The target is a phage tail collar domain-containing protein from Alphaproteobacteria; the sequence below may be one domain of it.

Target sequence: MCLNPQTARAQVEPFIAQIATFGFNFCPNGWAPLNGQLIPINQNQALFALLGTYYGGNGTTNFALPTAKPIFSATGFPLTQCIALFGVFPSRN

Starting nanobody: QVQLQESGGGLVQAGGSLRLSCAVSGSISSILKLGWYRQAPGKQREFVASITVFDLISYRDSVKGRFTISRDNAKNTVYLQMNSLKPEDTAVYYCNAQSASSRDPTSVDNYWGQGTQVTVSS

Nothing here was measured: the structures are models, and each mutation's effect was judged by comparing how a structure prediction model scored the interface with and without it.

## Trial 1: F54L

The first mutation, F54L, swapped one nonpolar side chain in CDR2 for a smaller one. It was expected to help, and L54 was carried into the reference.

In the starting design, the binder's F54 lay against L50 and P90 of the target. L54 kept L50 but gave up P90. In exchange, the backbone at position 54 formed a hydrogen bond to the target's R92, and the side chain of the neighboring T52 formed one to the backbone of L50. V108, in CDR3, lost its contact with the target's A46. Perhaps the smaller leucine made room for the loop to settle into these polar contacts, which would outweigh the lost ring.

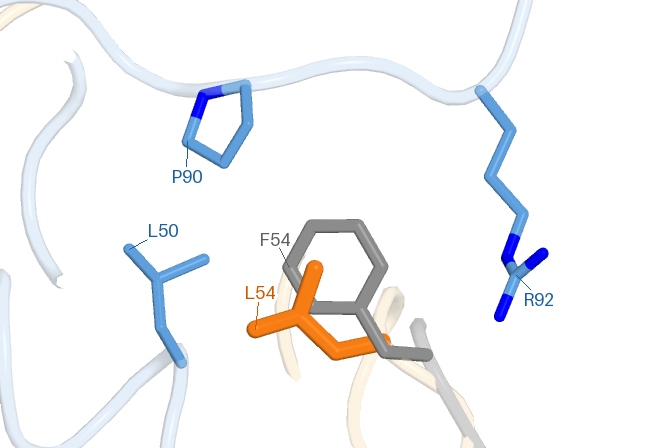
F54L in close-up, with the old side chain in gray, the new one in orange, and the target's L50, P90 and R92 in blue. In every panel, a dashed line is a polar contact in that particular model; the text follows the consensus of the predictions, so the two can differ.

## Trial 2: T52V

T52V changed a CDR2 residue two positions before L54, replacing a threonine with a valine of nearly the same size. The mutation was expected to hurt badly, so the reference kept T52.

T52 did two jobs in the reference: it packed against the target's L50, and its side chain hydrogen-bonded to that residue's backbone. With V52 the model could not place the binder with confidence, so no new contacts can be read. Valine is nonpolar and cannot make the side-chain hydrogen bond, which is the likeliest reason for the drop, since the two residues differ so little in bulk.

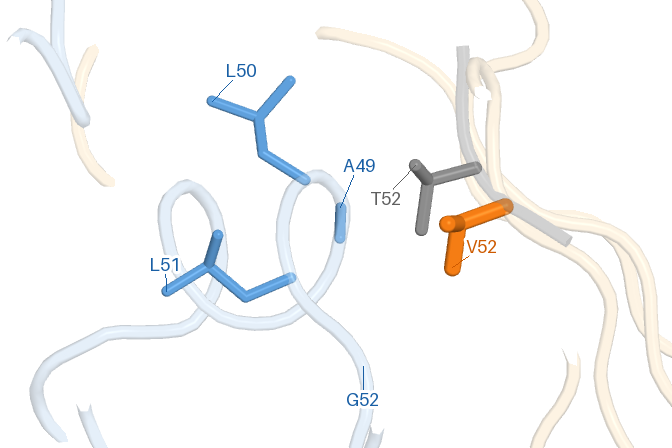
T52V in close-up, with the target's A49, L50, L51 and G52.

## Trial 3: T52I, V53Y and I57L

Three CDR2 mutations were made together: T52I, V53Y and I57L. As a set they were expected to hurt severely, and none was kept.

T52 held the target's L50 as before. V53 contributed a hydrogen bond from its own backbone to R92 of the target, while I57 only grazed the target's Y54. The triple variant had no reliably predicted interface, so what became of each contact is unknown. I52, like the valine of the previous trial, lacks a side chain that can hydrogen-bond, which may account for part of the damage. The shares of Y53 and L57 cannot be separated out.

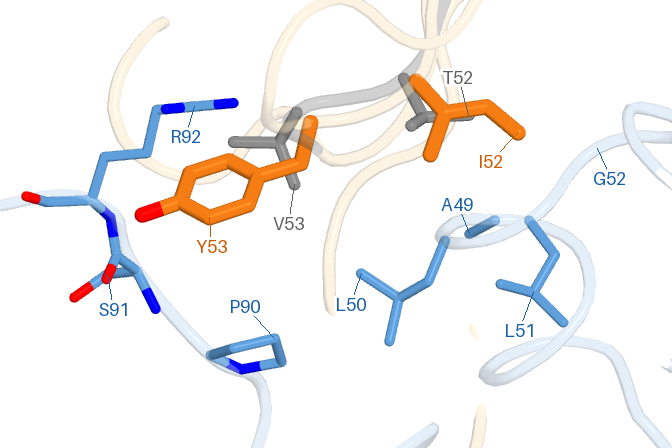
T52I and V53Y, with the variant laid onto the earlier design's pose, beside the target's A49, L50, L51, G52, P90, S91 and R92.

## Trial 4: D55I and L56I

D55I and L56I altered adjacent residues in CDR2. Together they were expected to do great harm, and the reference stood.

The binder's D55 formed a salt bridge with the target's R92, pairing a negative charge with a positive one. L56, next to it, packed on the target's L51 and Y54. No trustworthy placement came out for the double variant. Isoleucine carries no charge, so I55 could not have paired with R92, a probable contributor. Whether I56, which is as nonpolar as leucine but differently shaped, added to the problem cannot be told from this pair.

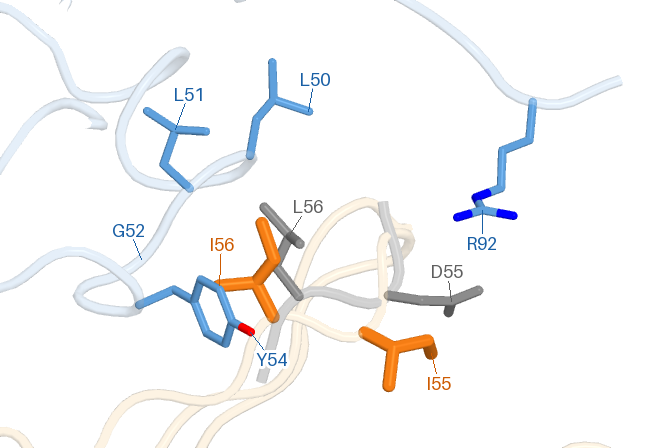
D55I and L56I in close-up, with the target's L50, L51, G52, Y54 and R92.

## Trial 5: L32A

L32A cut a CDR1 leucine down to a single methyl group. This one mutation was expected to hurt a great deal, and L32 stayed in the reference.

L32 packed on A49 and F89, two nonpolar target residues, one from a helix and the other from a loop. The model gave the A32 variant no dependable position on the target. Alanine is nonpolar too, so polarity is not the issue; the smaller side chain probably left too little surface to cover these two residues.

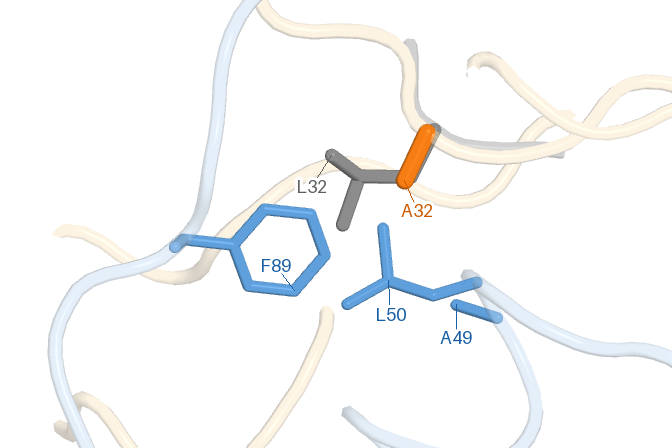
L32A in close-up, with the target's A49, L50 and F89.

## Trial 6: D55G and V108H

D55G, in CDR2, was paired with V108H, in CDR3. The combination was expected to be strongly harmful and was dropped.

D55 again supplied the salt bridge to the target's R92, and V108 packed on Q45 of a target helix. The variant's pose was too uncertain to show what replaced either contact. Glycine has no side chain at all, so the charge pairing must have gone, and that probably mattered. H108 is larger and more polar than valine, but its own effect is hidden behind the change at position 55.

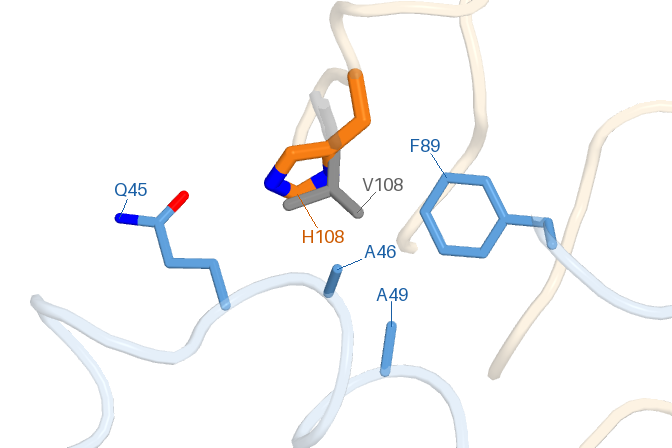
V108H, with the variant laid onto the earlier design's pose, beside the target's Q45, A46, A49 and F89.

## Trial 7: L32M, K33T and L56V

This trial joined two CDR1 mutations, L32M and K33T, to L56V in CDR2. The trio was expected to hurt heavily, leaving the reference as it was.

L32 covered the target's A49 and F89, K33 lay along F48 and A49, and L56 sat against L51 and Y54. With all three replaced, the predicted binding position was no longer credible. Both T33 and V56 are smaller than the residues they replaced, so lost contact area is a reasonable guess. M32 is about as large and nonpolar as leucine, and nothing here shows whether it would be tolerated alone.

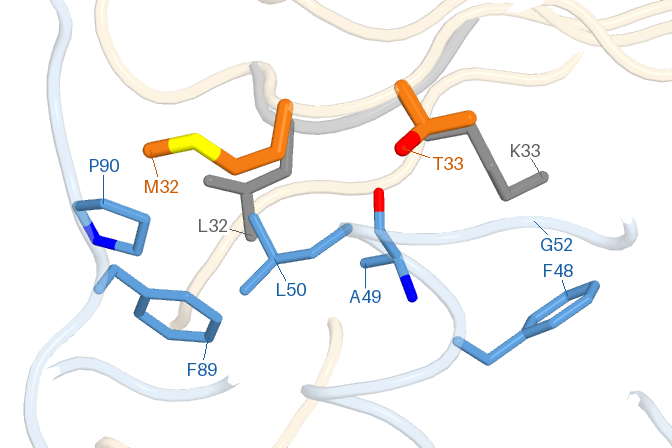
L32M and K33T, with the variant laid onto the earlier design's pose, beside the target's F48, A49, L50, G52, F89 and P90.

## Trial 8: D104S

D104S removed a negative charge from CDR3. It was expected to hurt, though less drastically than the mutations of the trials just before it, and D104 was retained.

Neither D104 nor S104 had a lasting contact with the target, so the differences lay elsewhere. L32 gained packing on the target's L50, but the backbone of the binder's F47 lost its hydrogen bond to T60. The binder's framework residue R71 also came near the target's R92, placing two positive charges close together. That repulsion may have cost something, but the contacts do not fully explain the result.

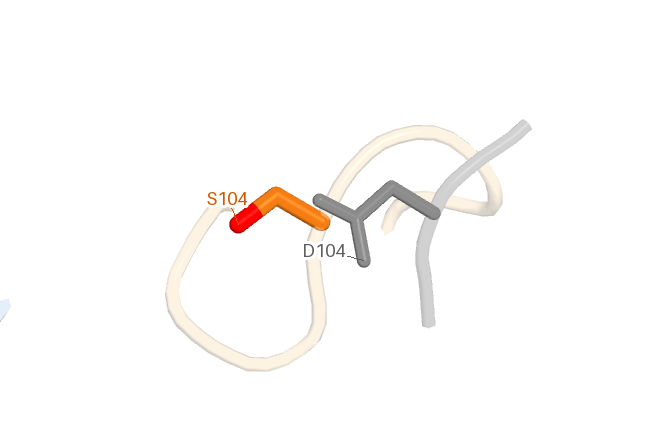
D104S, with the old binder laid onto the new pose; no target residue is close enough to be drawn.

## Trial 9: K33R and Q98M

K33R, in CDR1, and Q98M, in CDR3, were made together. The pair was expected to help, and both mutations entered the reference.

R33 kept the contacts of K33, packing on the target's F48 and A49 with the same positive charge. M98 held the two residues that Q98 had touched, F48 and A49, and added Q45. Nearby, V108 regained its contact with A46, and N110 formed a hydrogen bond to Q45. A nonpolar methionine probably suits the surface of F48 and A49 better than a polar glutamine does. Even so, the two mutations were never tested apart, so the gain belongs to the pair.

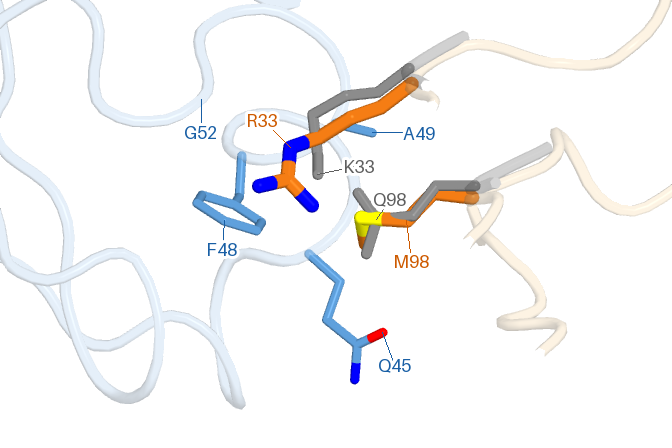
K33R and Q98M in close-up, with the target's Q45, F48, A49 and G52.

## Trial 10: L32I, D55S and S107G

L32I, D55S and S107G touched all three CDRs. The set was expected to be seriously damaging, and the reference did not change.

This time the model gave a readable interface. I32 still packed on the target's A49 and F89, and reached L50 as well. G107 brushed F89 just as S107 had. The clear loss was at position 55, where S55 had no firm contact in place of the salt bridge to R92. The backbone hydrogen bond from L54 to R92 disappeared too. Serine is uncharged, so the missing charge pair is the most likely cause, although the three mutations came as one.

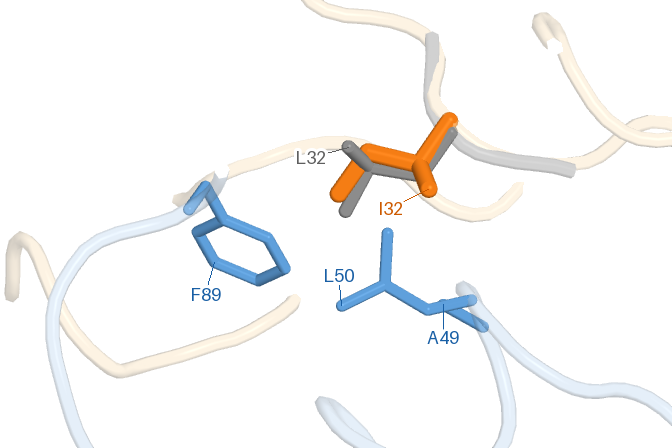
L32I in close-up, with the target's A49, L50 and F89.

## Trial 11: I31V, P105S and N110W

I31V, in CDR1, was combined with P105S and N110W, both in CDR3. Together they were expected to help, and all three joined the reference.

Position 31 had no firm contact before or after. P105 had only skimmed the target's F89, whereas S105 packed on I16 and hydrogen-bonded to the backbone of G87 through both its side chain and its own backbone. W110 kept the hydrogen bond to Q45 that N110 had made and also packed on I41, Q45 and F48. The backbone of R103 now bonded to that of F89, while V53 and L54 lost their backbone bonds to R92. The large aromatic ring of W110 plausibly offered more nonpolar surface to the helix, but credit cannot be divided among the three.

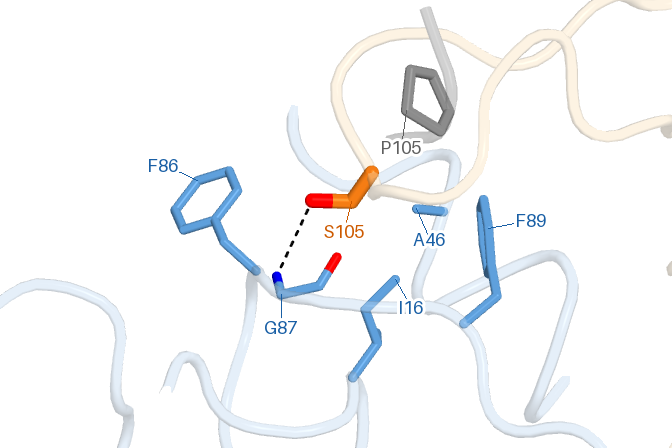
P105S, with the old binder laid onto the new pose, beside the target's I16, A46, F86, G87 and F89.

## Trial 12: T52F, R103W and W110L

T52F, in CDR2, came with two CDR3 mutations, R103W and W110L. The group was expected to hurt profoundly, and the reference kept its residues.

T52 was still bonded to the backbone of the target's L50, R103 was joined to F89 backbone to backbone, and W110 covered I41, Q45 and F48. None of this could be followed in the variant, whose pose was not predicted with any certainty. F52 cannot supply a side-chain hydrogen bond, a shortcoming it shares with V52 and I52, and this probably weighed on the result. L110 is smaller than tryptophan, but its effect was not isolated, nor was that of W103.

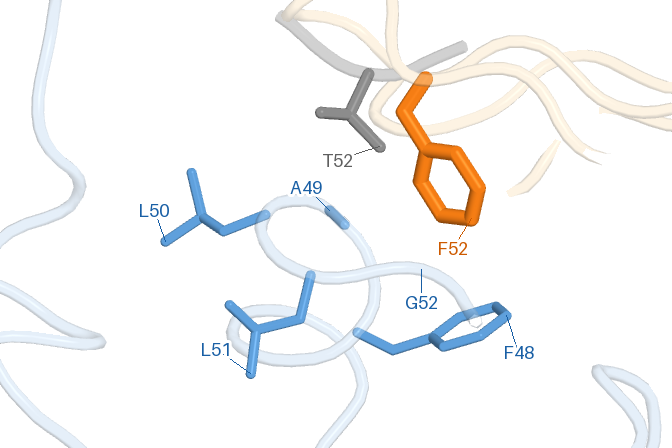
T52F in close-up, with the target's F48, A49, L50, L51 and G52.

## Trial 13: L32Y and L56P

L32Y and L56P replaced two leucines, one in CDR1 and one in CDR2. The double mutation was expected to hurt very much and went no further.

Y32 packed on the target's L50 and F89 but let go of A49. P56 touched Y54 and no longer reached L51. Other contacts fell away as well: L54 from L50, S105 from I16, and the salt bridge between D55 and R92. Proline restricts the backbone, so P56 may have disturbed the CDR2 loop around it. Y32, which is bulkier and more polar than leucine, could equally have played a part.

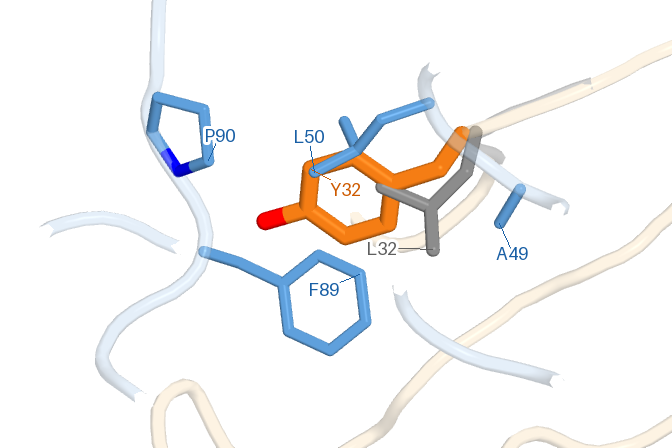
L32Y in close-up, with the target's A49, L50, F89 and P90.

## Trial 14: M98D, S102I and S105D

Three CDR3 mutations were combined here: M98D, S102I and S105D. They were expected to cause a large loss, and the reference held.

D98 kept only A49 of the three target residues that M98 had covered. I102 had no steady contact, where S102 had made only a marginal one with F89. D105 lost the packing on I16 and both hydrogen bonds to G87, and it brought a negative charge close to the target's E13, also negative. W110 lost its packing on Q45 and its hydrogen bond there, and R103 lost its bond to F89. Adding charge at nonpolar or like-charged spots is a likely cause, though the share of each aspartate is unknown.

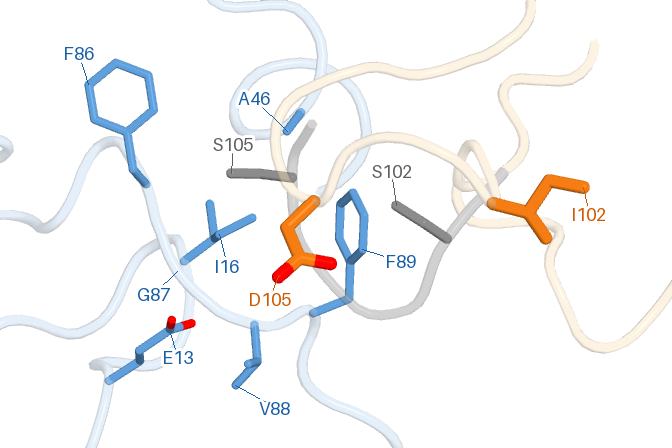
S102I and S105D in close-up, with the target's E13, I16, A46, F86, G87, V88 and F89.

## Trial 15: S58N, M98L and V108Y

S58N, in CDR2, was tested with M98L and V108Y in CDR3. The combination was expected to hurt acutely, so all three original residues remained.

S58 packed on the target's T53 and hydrogen-bonded through its side chain to the backbone of T53 and Y54. M98 covered Q45, F48 and A49, and V108 lay on Q45 and A46. The model settled on no convincing arrangement for the variant. Y108 is far bulkier than valine and may not have fitted, but N58 and L98 were changed at the same time, so this remains a guess.

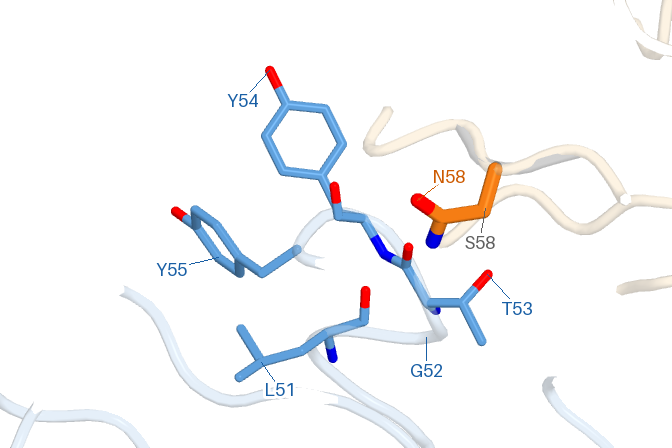
S58N, with the variant laid onto the earlier design's pose, beside the target's L51, G52, T53, Y54 and Y55.

## Trial 16: L56A

L56A shortened the CDR2 leucine with no other change. It was expected to hurt greatly, and L56 stayed.

A56 still touched the target's Y54 but lost L51. Contacts in CDR3 went too: the backbone bond between R103 and F89, the packing of S105 on I16, and the backbone bond between S105 and G87. Alanine's smaller nonpolar surface probably explains the loss of L51; why the effects extended to CDR3 is not clear from the contacts.

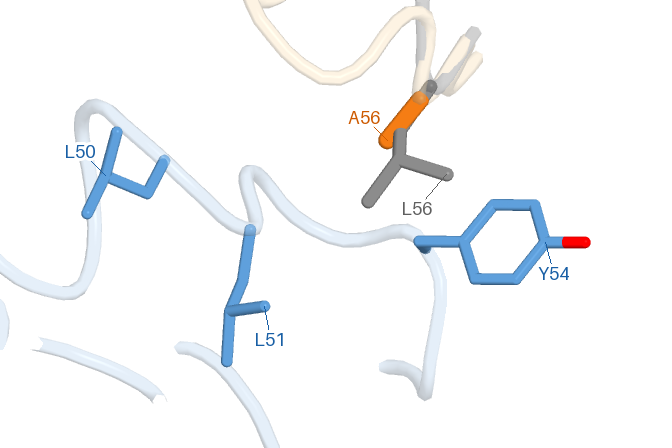
L56A in close-up, with the target's L50, L51 and Y54.

## The final design

The best design is therefore the reference set in trial 11, which differs from the start by I31V, K33R, F54L, Q98M, P105S and N110W. It was expected to bind far better than the starting nanobody.

Final nanobody: QVQLQESGGGLVQAGGSLRLSCAVSGSISSVLRLGWYRQAPGKQREFVASITVLDLISYRDSVKGRFTISRDNAKNTVYLQMNSLKPEDTAVYYCNAMSASSRDSTSVDWYWGQGTQVTVSS

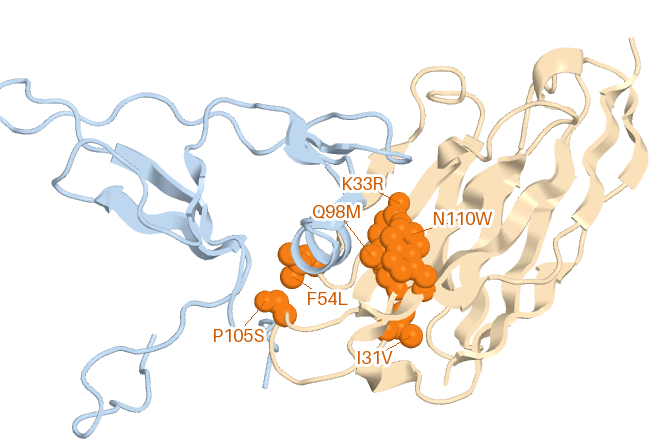
The whole final complex, with the target in pale blue, the binder in pale orange, and the side chains that differ from the start as orange spheres.

## What this target wants from a binder

The predictions favor a nonpolar surface over the target's helix residues from I41 to L51 and the nearby F89, framed by a few exact polar contacts. L32 and L56 carry much of it. Alanine alone was expected to hurt badly at either position, and no other replacement there appeared in a successful set, so leucine is the safest choice at both. At 54, leucine was preferred to phenylalanine.

In CDR3, methionine at 98 and tryptophan at 110 each arrived in a favorable combination and fit the nonpolar helix surface. Their replacements, aspartate or leucine at 98 and leucine at 110, appeared only in harmful sets, so those verdicts are less certain. The same caution applies to V108, where histidine and tyrosine were tried only in company.

The polar positions need particular groups. T52 should keep a side chain that can hydrogen-bond to the backbone of L50: valine failed alone, and isoleucine and phenylalanine failed in sets. D55 should keep its negative charge opposite R92, as every set that removed it was expected to hurt badly. Serine suits 105, near G87, and 58, near T53 and Y54, though neither was tested alone. D104 is also worth keeping, even though its contacts do not show why.

What to avoid, on these predictions, is trimming the leucines at 32 and 56, removing the hydrogen-bonding group at 52 or the charge at 55, and placing negative charge near E13 or against the nonpolar helix surface.